An arginine on a loop is the most distinctive residue of this site on the target, bromodomain-containing protein 8-like from Acipenseroidei. The first helix of a 79-residue minibinder lies against this loop, while its second crosses a neighbouring helical surface rich in methionine. All structures and binding effects here are computed estimates that experiments would have to confirm.

Target sequence: MLFLVVFSAESSPERQTCSQQNKKILRQTWNVIASHKYAYMFLKPVNEKFAPEYYRVVKRPMDLLTLKRRVAKGLVDTLEGFQGEVMLMFQNAMMYNESDSEVYRRAVSMQGDIVEHLQVCQGYHKASF

Starting binder sequence: NEESRRELEEVAESRVAALRKGPDPERFRGVSVFLLYLQDDDFRLLREIALDEARADPEVSDESVAFLERIFAEAARAR

A model of the two together, with the target as the first chain:
């Protein structure tokens, strides 16, 4: 019993450190996204009183504060999962809002800026030729 | 894994609900980008769930099913 506790502690420090390192990376990425000029539109969950029928169209809502909490709770613990949640957030806005609305157009613009940023952060080098 | 499946089912339900309004490329613009950020297993699972639901939905036209099939096919090639 005590041996398993010691083994767990010694084997776990690197896993705990990796989890803490992942959370730091995710929080830094979150801060970049939240610093975008249009981030205010996505800060909090959509209030159905001001967006009629929203939750009939959008069954998996996502917003920046919810995403931050999911990272803190360990429910989102990889960059890939985090990026998926971010793109879901933009997808929901484009699905609900009319394509000639300012909210739709700003969601498109912000998504493009964030995609470019995420590609740089992943260290992926596309063949630029 | 079971929680991941539920989340993909919710995404699929939302996209099929939107297809009842017809195959609008602007409304689905964000879906194409989102699909590029899914892991391979999640992409394959979402494709299966969404197409099965769309094909089974009496309010989703054959044209709208073909539209969704094209979205997944294009995403598969771009990945």
């Amino acid at each position: 019993m005590l041996f398993l506790v010691v083994f767990s502690a010694e084997s776990s420090p690197e896993r705990q450190t990796c989890s803490q390192q992942n959370k730091k990376i995710l929080r830094q990425t979150w801060n970049v996204i939240a610093s975008h000029k249009y981030a205010y539109m996505f800060l909090k969950p959509v209030n159905e009183k001001f967006a009629p029928e929203y939750y009939r169209v959008v069954k998996r809502p996502m917003d920046l504060l919810t995403l931050k909490r999911r990272v803190a709770k360990g429910l989102v613990d990889t960059l890939e999962g985090f990026q998926g949640e971010v793109m879901l957030m933009f997808q929901n806005a484009m699905m609900y809002n009319e394509s000639d609305s300012e909210v739709y157009r700003r969601a498109v613009s912000m998504q493009g800026d964030i995609v470019e940023h995420l590609q740089v952060c992943q260290g992926y080098h596309k063949a630029s030729f | 894994n079971e929680e991941s499946r539920r989340e993909l089912e919710e995404v699929a339900e939302s996209r099929v609900a939107a297809l009842r309004k017809g195959p609008d490329p602007e409304r689905f613009r964000g879906v194409s980008v989102f699909l590029l950020y899914l892991q391979d297993d999640d992409f394959r699972l979402l494709r299966e769930i969404a197409l099965d639901e769309a094909r089974a939905d009496p309010e989703v036209s054959d044209e709208s099913v073909a539209f969704l099939e094209r979205i997944f096919a294009e995403a598969a090639r771009a990945r």

Every substitution is made in the binder and compared with the parent sequence, the best design up to that point.

## Trial 1

Ala17 to Arg is paired with Arg29 to Glu. Ala17 grazes target Arg56, and Arg29 rests on target Val108. The sequence containing both is predicted to bind much more loosely. No reliable pose emerges. Repulsion from Arg56 or poorer cover of Val108 could be responsible.

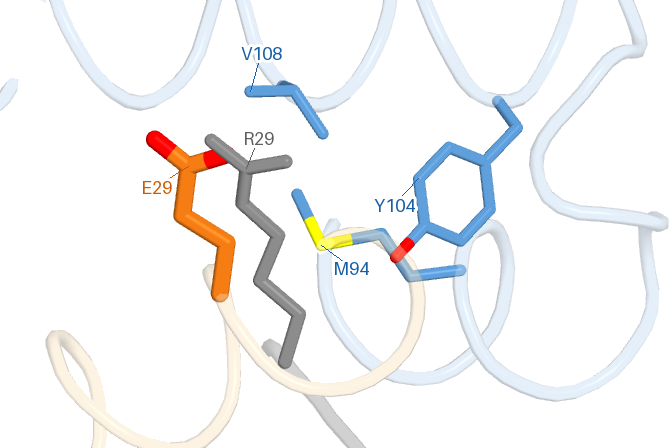
Arg29 to Glu near target Met94, Tyr104 and Val108, with the old side chain gray, the new one orange and target residues blue. Throughout, dashed lines are the polar contacts of just the one model drawn; the discussion ignores those that don't recur across predictions.

## Trial 2

Val11 to Ala and Glu13 to Asp shorten side chains that lie against target Arg60 and Lys59, respectively. According to the model, the pair likely diminishes binding greatly. The binder's placement becomes uncertain, perhaps because the shorter residues cannot reach the long basic side chains of the loop.

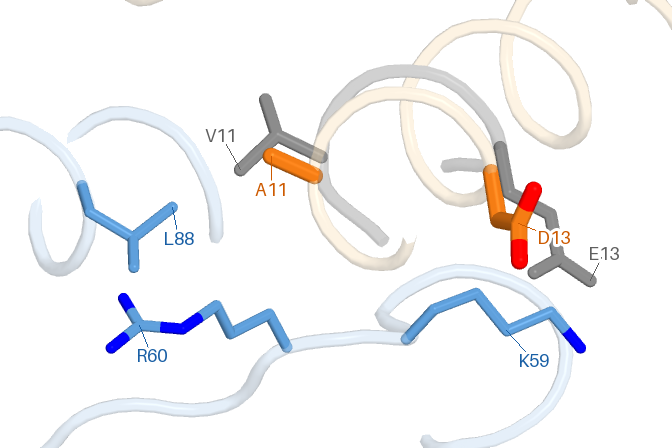
Val11 to Ala and Glu13 to Asp near target Lys59, Arg60 and Leu88.

## Trial 3

Phe34 to Leu replaces a ring seated on target Met87, Leu88 and Gln91. It leaves the binder's predicted hold far looser, with no dependable pose. Leucine is also hydrophobic, so this patch probably needs the breadth of an aromatic ring.

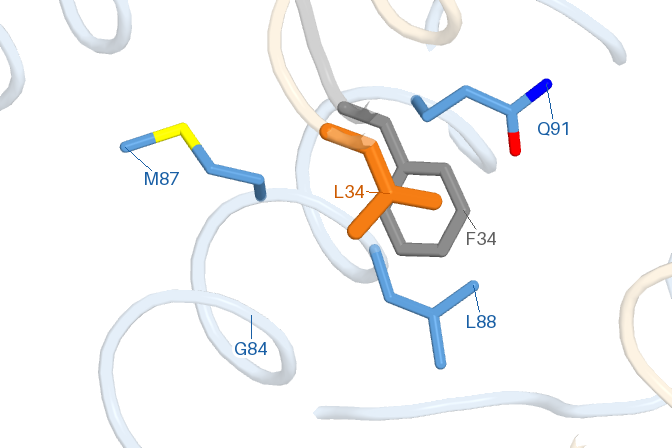
Phe34 to Leu near target Gly84, Met87, Leu88 and Gln91.

## Trial 4

Glu26 to Arg accompanies Tyr37 to Arg. Glu26 touches target Ser99 and hydrogen-bonds to target Tyr104, while Tyr37 covers target Gln83, Met87 and Val115. In the prediction, the pair seems to hurt binding severely. The complex is poorly defined. Losing either a hydrogen-bond acceptor or a ring over nonpolar residues could explain this.

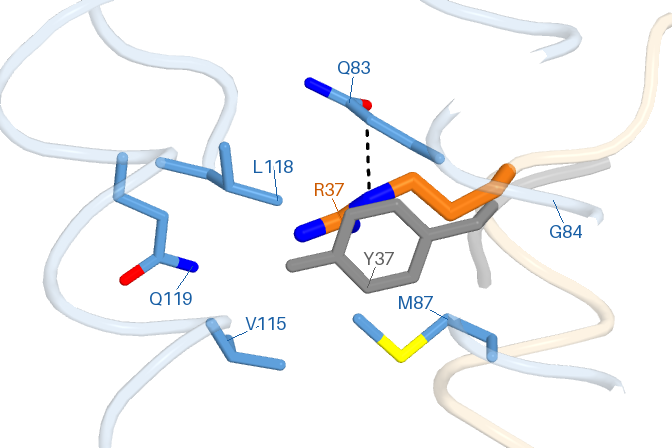
Tyr37 to Arg near target Gln83, Met87 and Val115.

## Trial 5

Arg27 to Leu replaces a residue that lies on target Met95, hydrogen-bonds to its backbone and forms a salt bridge with target Glu98. This variant is predicted to be a much weaker binder and finds no settled position. Leucine could cover methionine but can make neither polar interaction, which likely accounts for the loss.

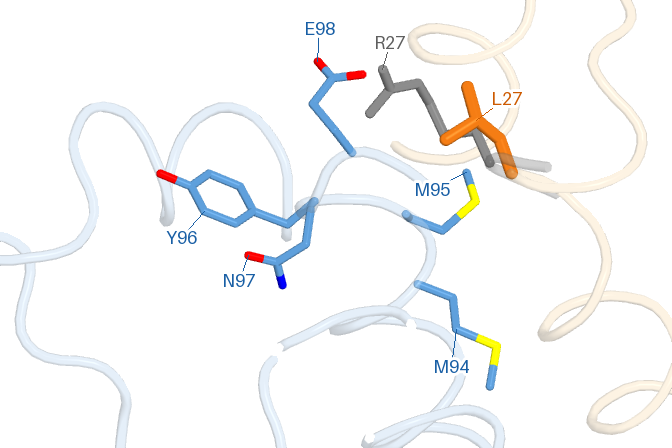
Arg27 to Leu near target Met94, Met95 and Glu98.

## Trial 6

Glu7 to Asp comes with Phe28 to Arg. Glu7 forms salt bridges with target Arg60 and Arg70, close to the like-charged target Glu85, and Phe28 touches target Met95. The sequence containing both is expected to bind far more loosely. Its pose is unresolved. Shorter acidic reach and a new charge beside methionine are both plausible causes.

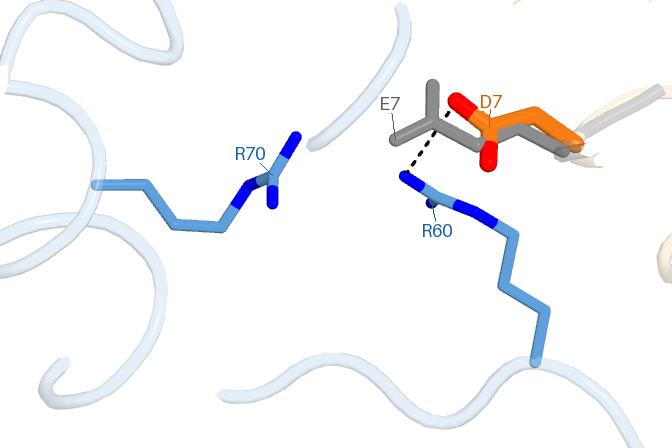
Glu7 to Asp near target Arg60 and Arg70.

## Trial 7

Asn1 to Asp and Leu35 to Ala alter residues with no sustained target contact. The model indicates that the pair likely enhances binding, and it enters the parent sequence.

Neither new residue engages the target, but contacts shift elsewhere. Binder Ala17 gains target Val57, and binder Val33 gains target Met87. Binder Phe28, Val31 and Tyr37 lose their packing on target Met95, Gln91 and Val115, respectively. The helices may seat differently, although the contacts do not clearly explain the gain.

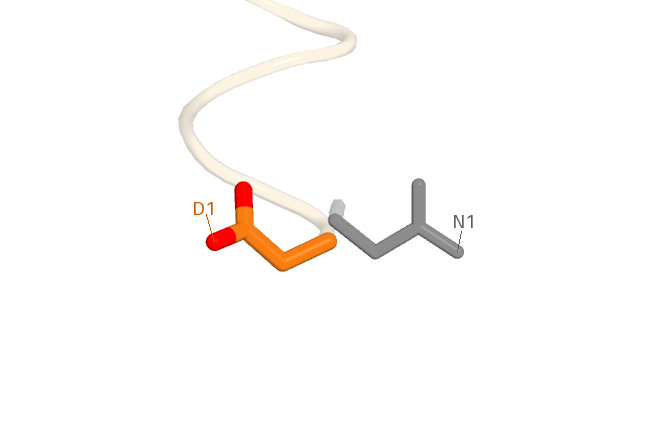
Asn1 to Asp, with no target residue near enough to draw.

## Trial 8

Val31 to Tyr enlarges a residue that only brushes target Gln91. It leaves the modelled hold much looser. Tyr31 makes a backbone hydrogen bond to Gln91, and binder Arg15 gains packing on target Gln91 and Met95. These additions do not explain the loss, though the bulky ring may strain the fit.

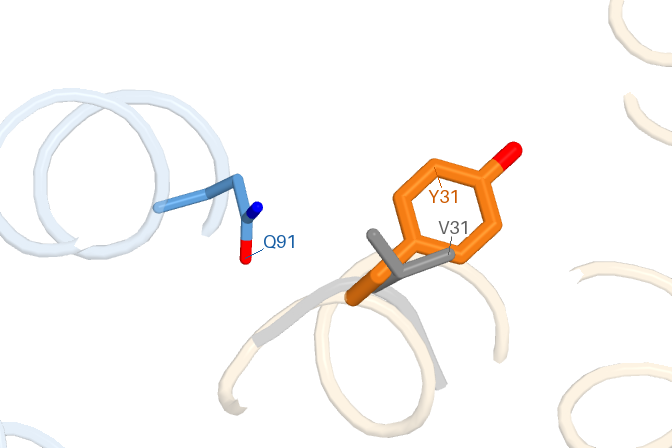
Val31 to Tyr near target Gln91.

## Trial 9

Glu7 to Asp is combined with Val33 to Asn. Glu7 pairs with target Arg60 and Arg70, and Val33 sits on target Met87 and Gln111. The combination seems to hurt predicted binding badly. Asp7 keeps the Arg60 salt bridge but loses Arg70, while Asn33 retains its neighbours and hydrogen-bonds to Gln111. The missing bridge, or a polar amide against methionine, may outweigh that new bond.

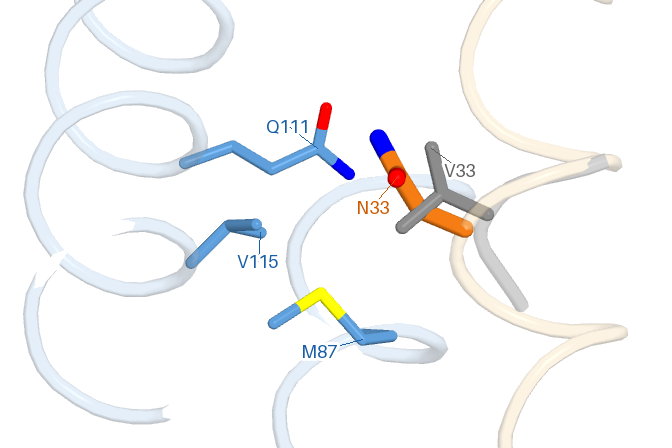
Val33 to Asn near target Met87, Gln111 and Val115.

## Trial 10

Glu10 to Asp is made alongside Ala18 to Ser. Glu10 lies on target Arg60 and forms a salt bridge with it, and Ala18 touches target Met95. The variant is computed to be a far weaker binder. Asp10 touches target Lys59 and Arg60 without the bridge, Ser18 stays on Met95, and binder Glu13 gains a salt bridge with Lys59. Both substitutions make the contact surface less hydrophobic, which may be the cost.

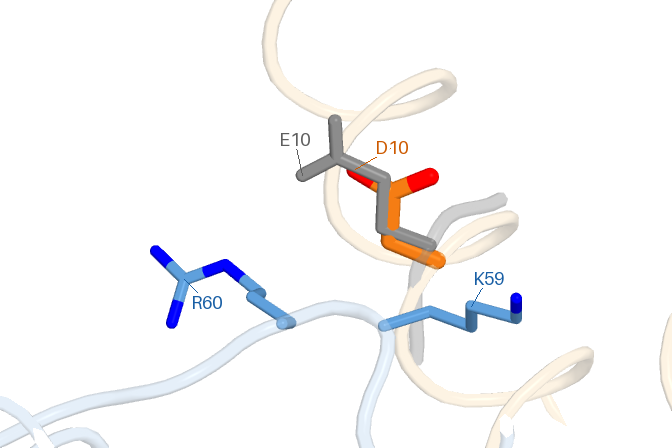
Glu10 to Asp near target Lys59 and Arg60.

## Trial 11

Ser14 to Leu replaces a small residue that touches target Lys59 and hydrogen-bonds to the backbone of Lys59 and Arg60. The sequence containing it is predicted to bind much more loosely, and no trustworthy pose results. Leucine lacks the hydroxyl and is probably too large to sit so near the loop backbone.

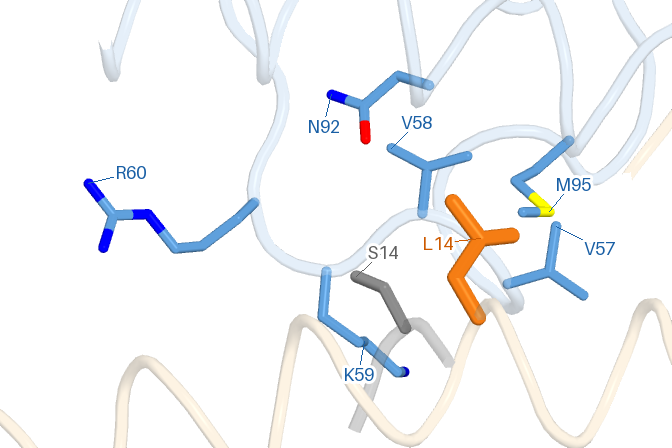
Ser14 to Leu near target Val58, Lys59, Arg60 and Met95.

## Trial 12

Glu7 to Asp is joined by Gly30 to Glu. Glu7 bridges target Arg60 and Arg70, while Gly30 lightly contacts target Gln91, Met94 and Gln111. By the model's estimate, the pair likely diminishes binding sharply. The binder cannot be placed reliably. Asp7 recurs in poorly performing variants but is never tested alone, and burying a charge at position 30 could also be costly.

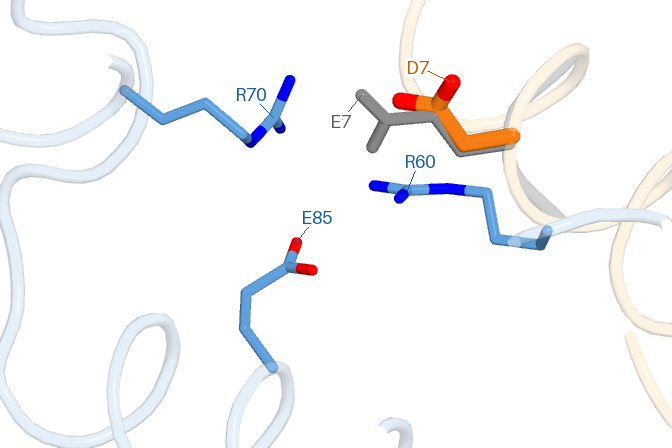
Glu7 to Asp near target Arg60, Arg70 and Glu85, with the variant superimposed on the earlier design's pose.

## Trial 13

Arg27 to Pro and Arg29 to Glu replace the arginine that engages target Met95 and Glu98 and the one resting on target Val108. They leave the expected hold far looser, without a defined pose. Proline gives up the same polar interactions as leucine and may distort the second helix. The contribution of Glu29 cannot be separated out.

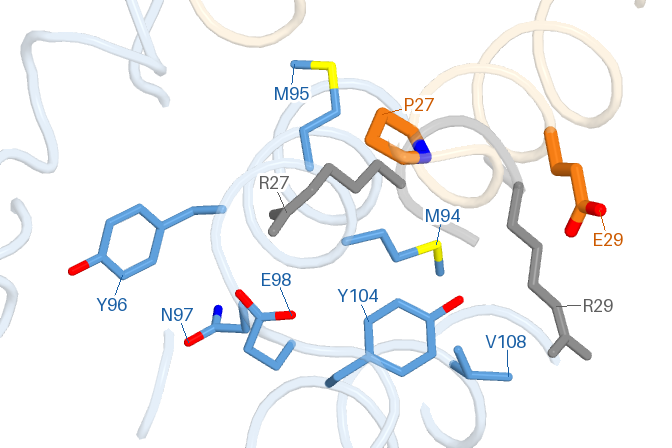
Arg27 to Pro and Arg29 to Glu near target Met95, Glu98 and Val108, superimposed on the earlier design's pose.

## Trial 14

Arg29 to Ile is paired with Gly30 to Thr. Arg29 contacts target Val108, and Gly30 skims target Gln91, Met94 and Gln111. As modelled, the pair seems very harmful to binding. No convincing arrangement is found. Adjacent beta-branched residues may destabilize the helix or crowd its approach to the target.

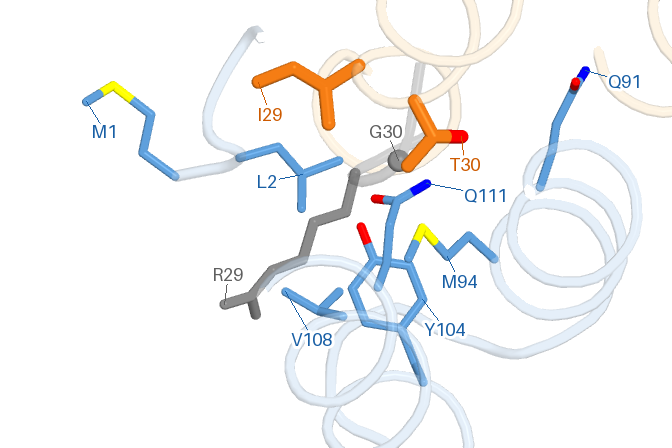
Arg29 to Ile and Gly30 to Thr near target Gln91, Met94, Val108 and Gln111.

## Trial 15

Glu10 to Leu replaces an acid that lies along target Arg60 and forms a salt bridge with it. The variant is predicted to be a stronger binder and becomes the parent sequence. Leu10 packs against both target Lys59 and Arg60. Lysine and arginine have long hydrocarbon stems, and covering them appears more valuable here than pairing with their charges.

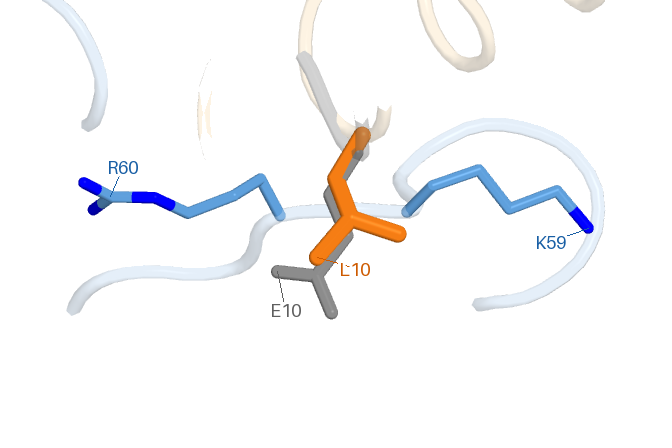
Glu10 to Leu near target Lys59 and Arg60.

## Trial 16

Arg15 to Phe accompanies Phe34 to Tyr. Arg15 hydrogen-bonds to target Gln91, and Phe34 rests on target Met87 and Leu88. The sequence containing both is predicted to bind more tightly and is carried forward.

Phe15 trades the hydrogen bond for packing on target Met95, while Tyr34 keeps its partners and adds target Gly84. Binder Ser14 also gains Met95, binder Glu26 packs on target Tyr104, and binder Arg27 makes a backbone hydrogen bond to Gln91. Aromatic rings suit methionine surfaces, which may explain the gain, but neither substitution can be credited alone.

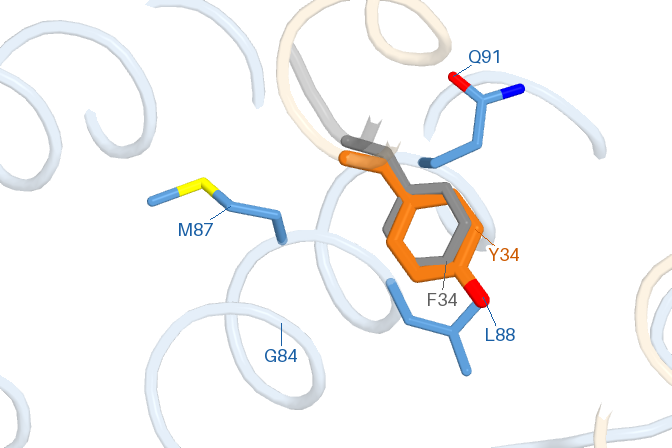
Phe34 to Tyr near target Gly84, Met87, Leu88 and Gln91.

## Trial 17

Lys21 to Asp reverses the charge of a residue in marginal contact with target Val57, Met95 and Tyr96. The model suggests that it likely has little effect on binding, and the parent sequence is kept. Asp21 makes no lasting target contact, consistent with a peripheral position.

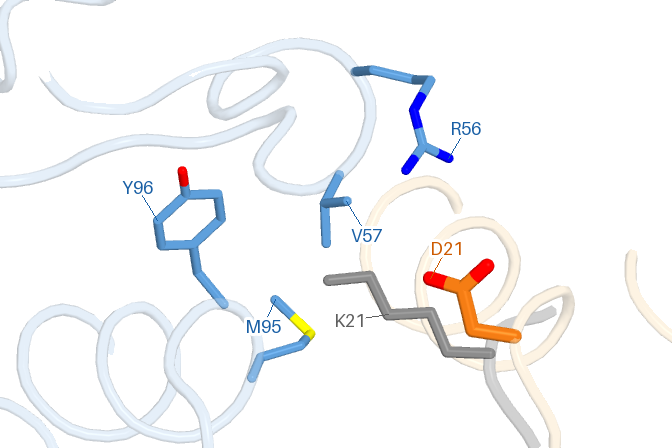
Lys21 to Asp near target Arg56, Val57, Met95 and Tyr96.

## Trial 18

Gly30 to Asn adds a side chain where the binder's backbone hydrogen-bonds to target Gln91. It leaves the predicted hold about as it was and is not retained.

Asn30 keeps that bond, packs on target Gln91, Met94 and Gln111, and hydrogen-bonds to Gln111 and the backbone of target Met87. Binder Lys21 gains a hydrogen bond to the backbone of target Tyr96, but binder Ser14 loses target Met95 and binder Val33 loses Gln111. Gains and losses may cancel. The position evidently has room for more than glycine.

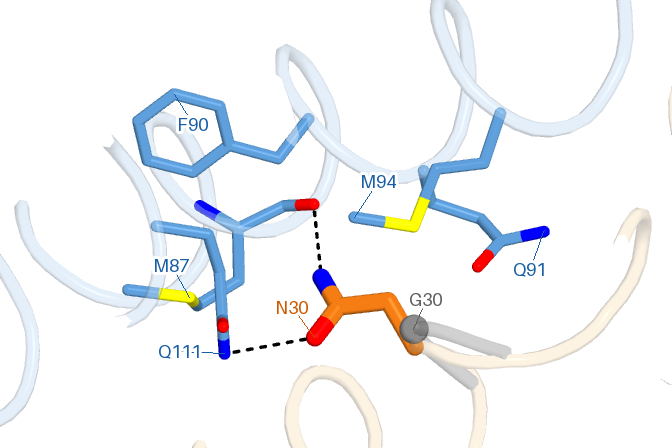
Gly30 to Asn near target Met87, Gln91, Met94 and Gln111.

## Trial 19

Leu10 to Arg is combined with Arg29 to Trp. Leu10 covers target Lys59 and Arg60, and Arg29 covers target Met94 and Val108. In the prediction, the pair seems to matter little for binding, so the parent sequence stands. Both new residues keep the same partners. Binder Glu26 gains a hydrogen bond to target Ser99 but loses packing and a hydrogen bond with target Tyr104. Nonpolar surface may count more than charge at both positions, though opposing effects could be hidden.

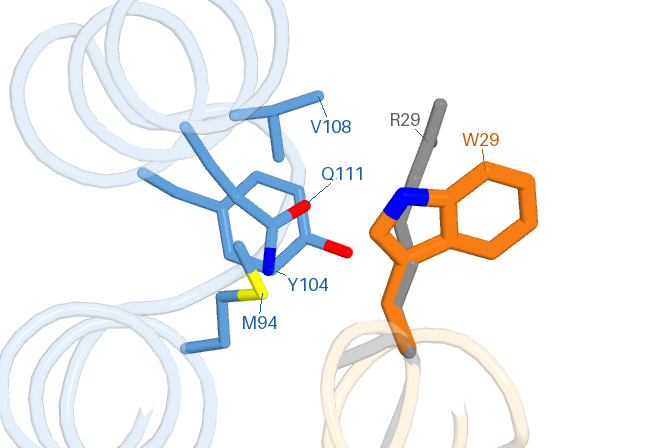
Arg29 to Trp near target Met94, Tyr104, Val108 and Gln111.

## What the predictions favor

The best design comes from trial 16 and carries Asn1 to Asp, Glu10 to Leu, Arg15 to Phe, Phe34 to Tyr and Leu35 to Ala. It is predicted to bind far better than the starting design, with a confidently modelled interface.

Final binder sequence: DEESRRELELVAESFVAALRKGPDPERFRGVSVYALYLQDDDFRLLREIALDEARADPEVSDESVAFLERIFAEAARAR

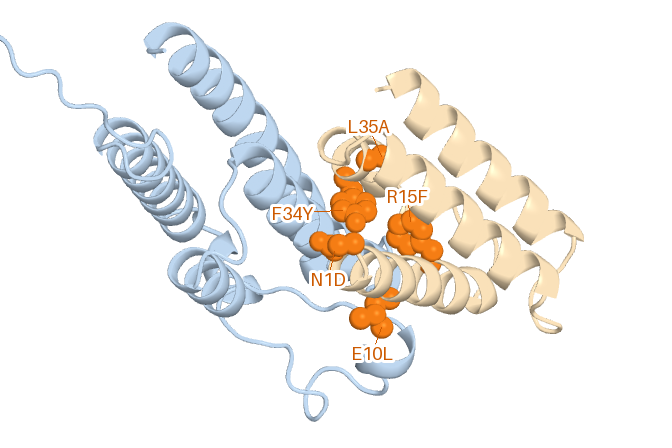
The final complex, with the target pale blue, the binder pale orange and side chains that differ from the start as orange spheres.

At the target's Lys59 and Arg60 loop, the predictions favor a small hydrogen-bonding residue at binder position 14 and hydrocarbon cover at position 10. On the evidence of paired substitutions, they also favor keeping Val11, Glu13 and a Glu7 long enough to reach target Arg70.

On the target's helices, they favor an aromatic ring at binder position 34 over Met87 and Leu88, and binder Arg27 to engage Met95 and Glu98. Less directly supported are binder Phe15 and Ala18 on target Met95, Val33 and Tyr37 on target Met87, Glu26 at target Tyr104, and a large side chain at position 29 over target Met94 and Val108.

The clearest things to avoid are leucine at binder positions 14, 27 or 34 and a ring as bulky as tyrosine at 31. Shortening the acids that face the loop is also suspect, and extra hydrogen bonds do not by themselves improve predicted binding.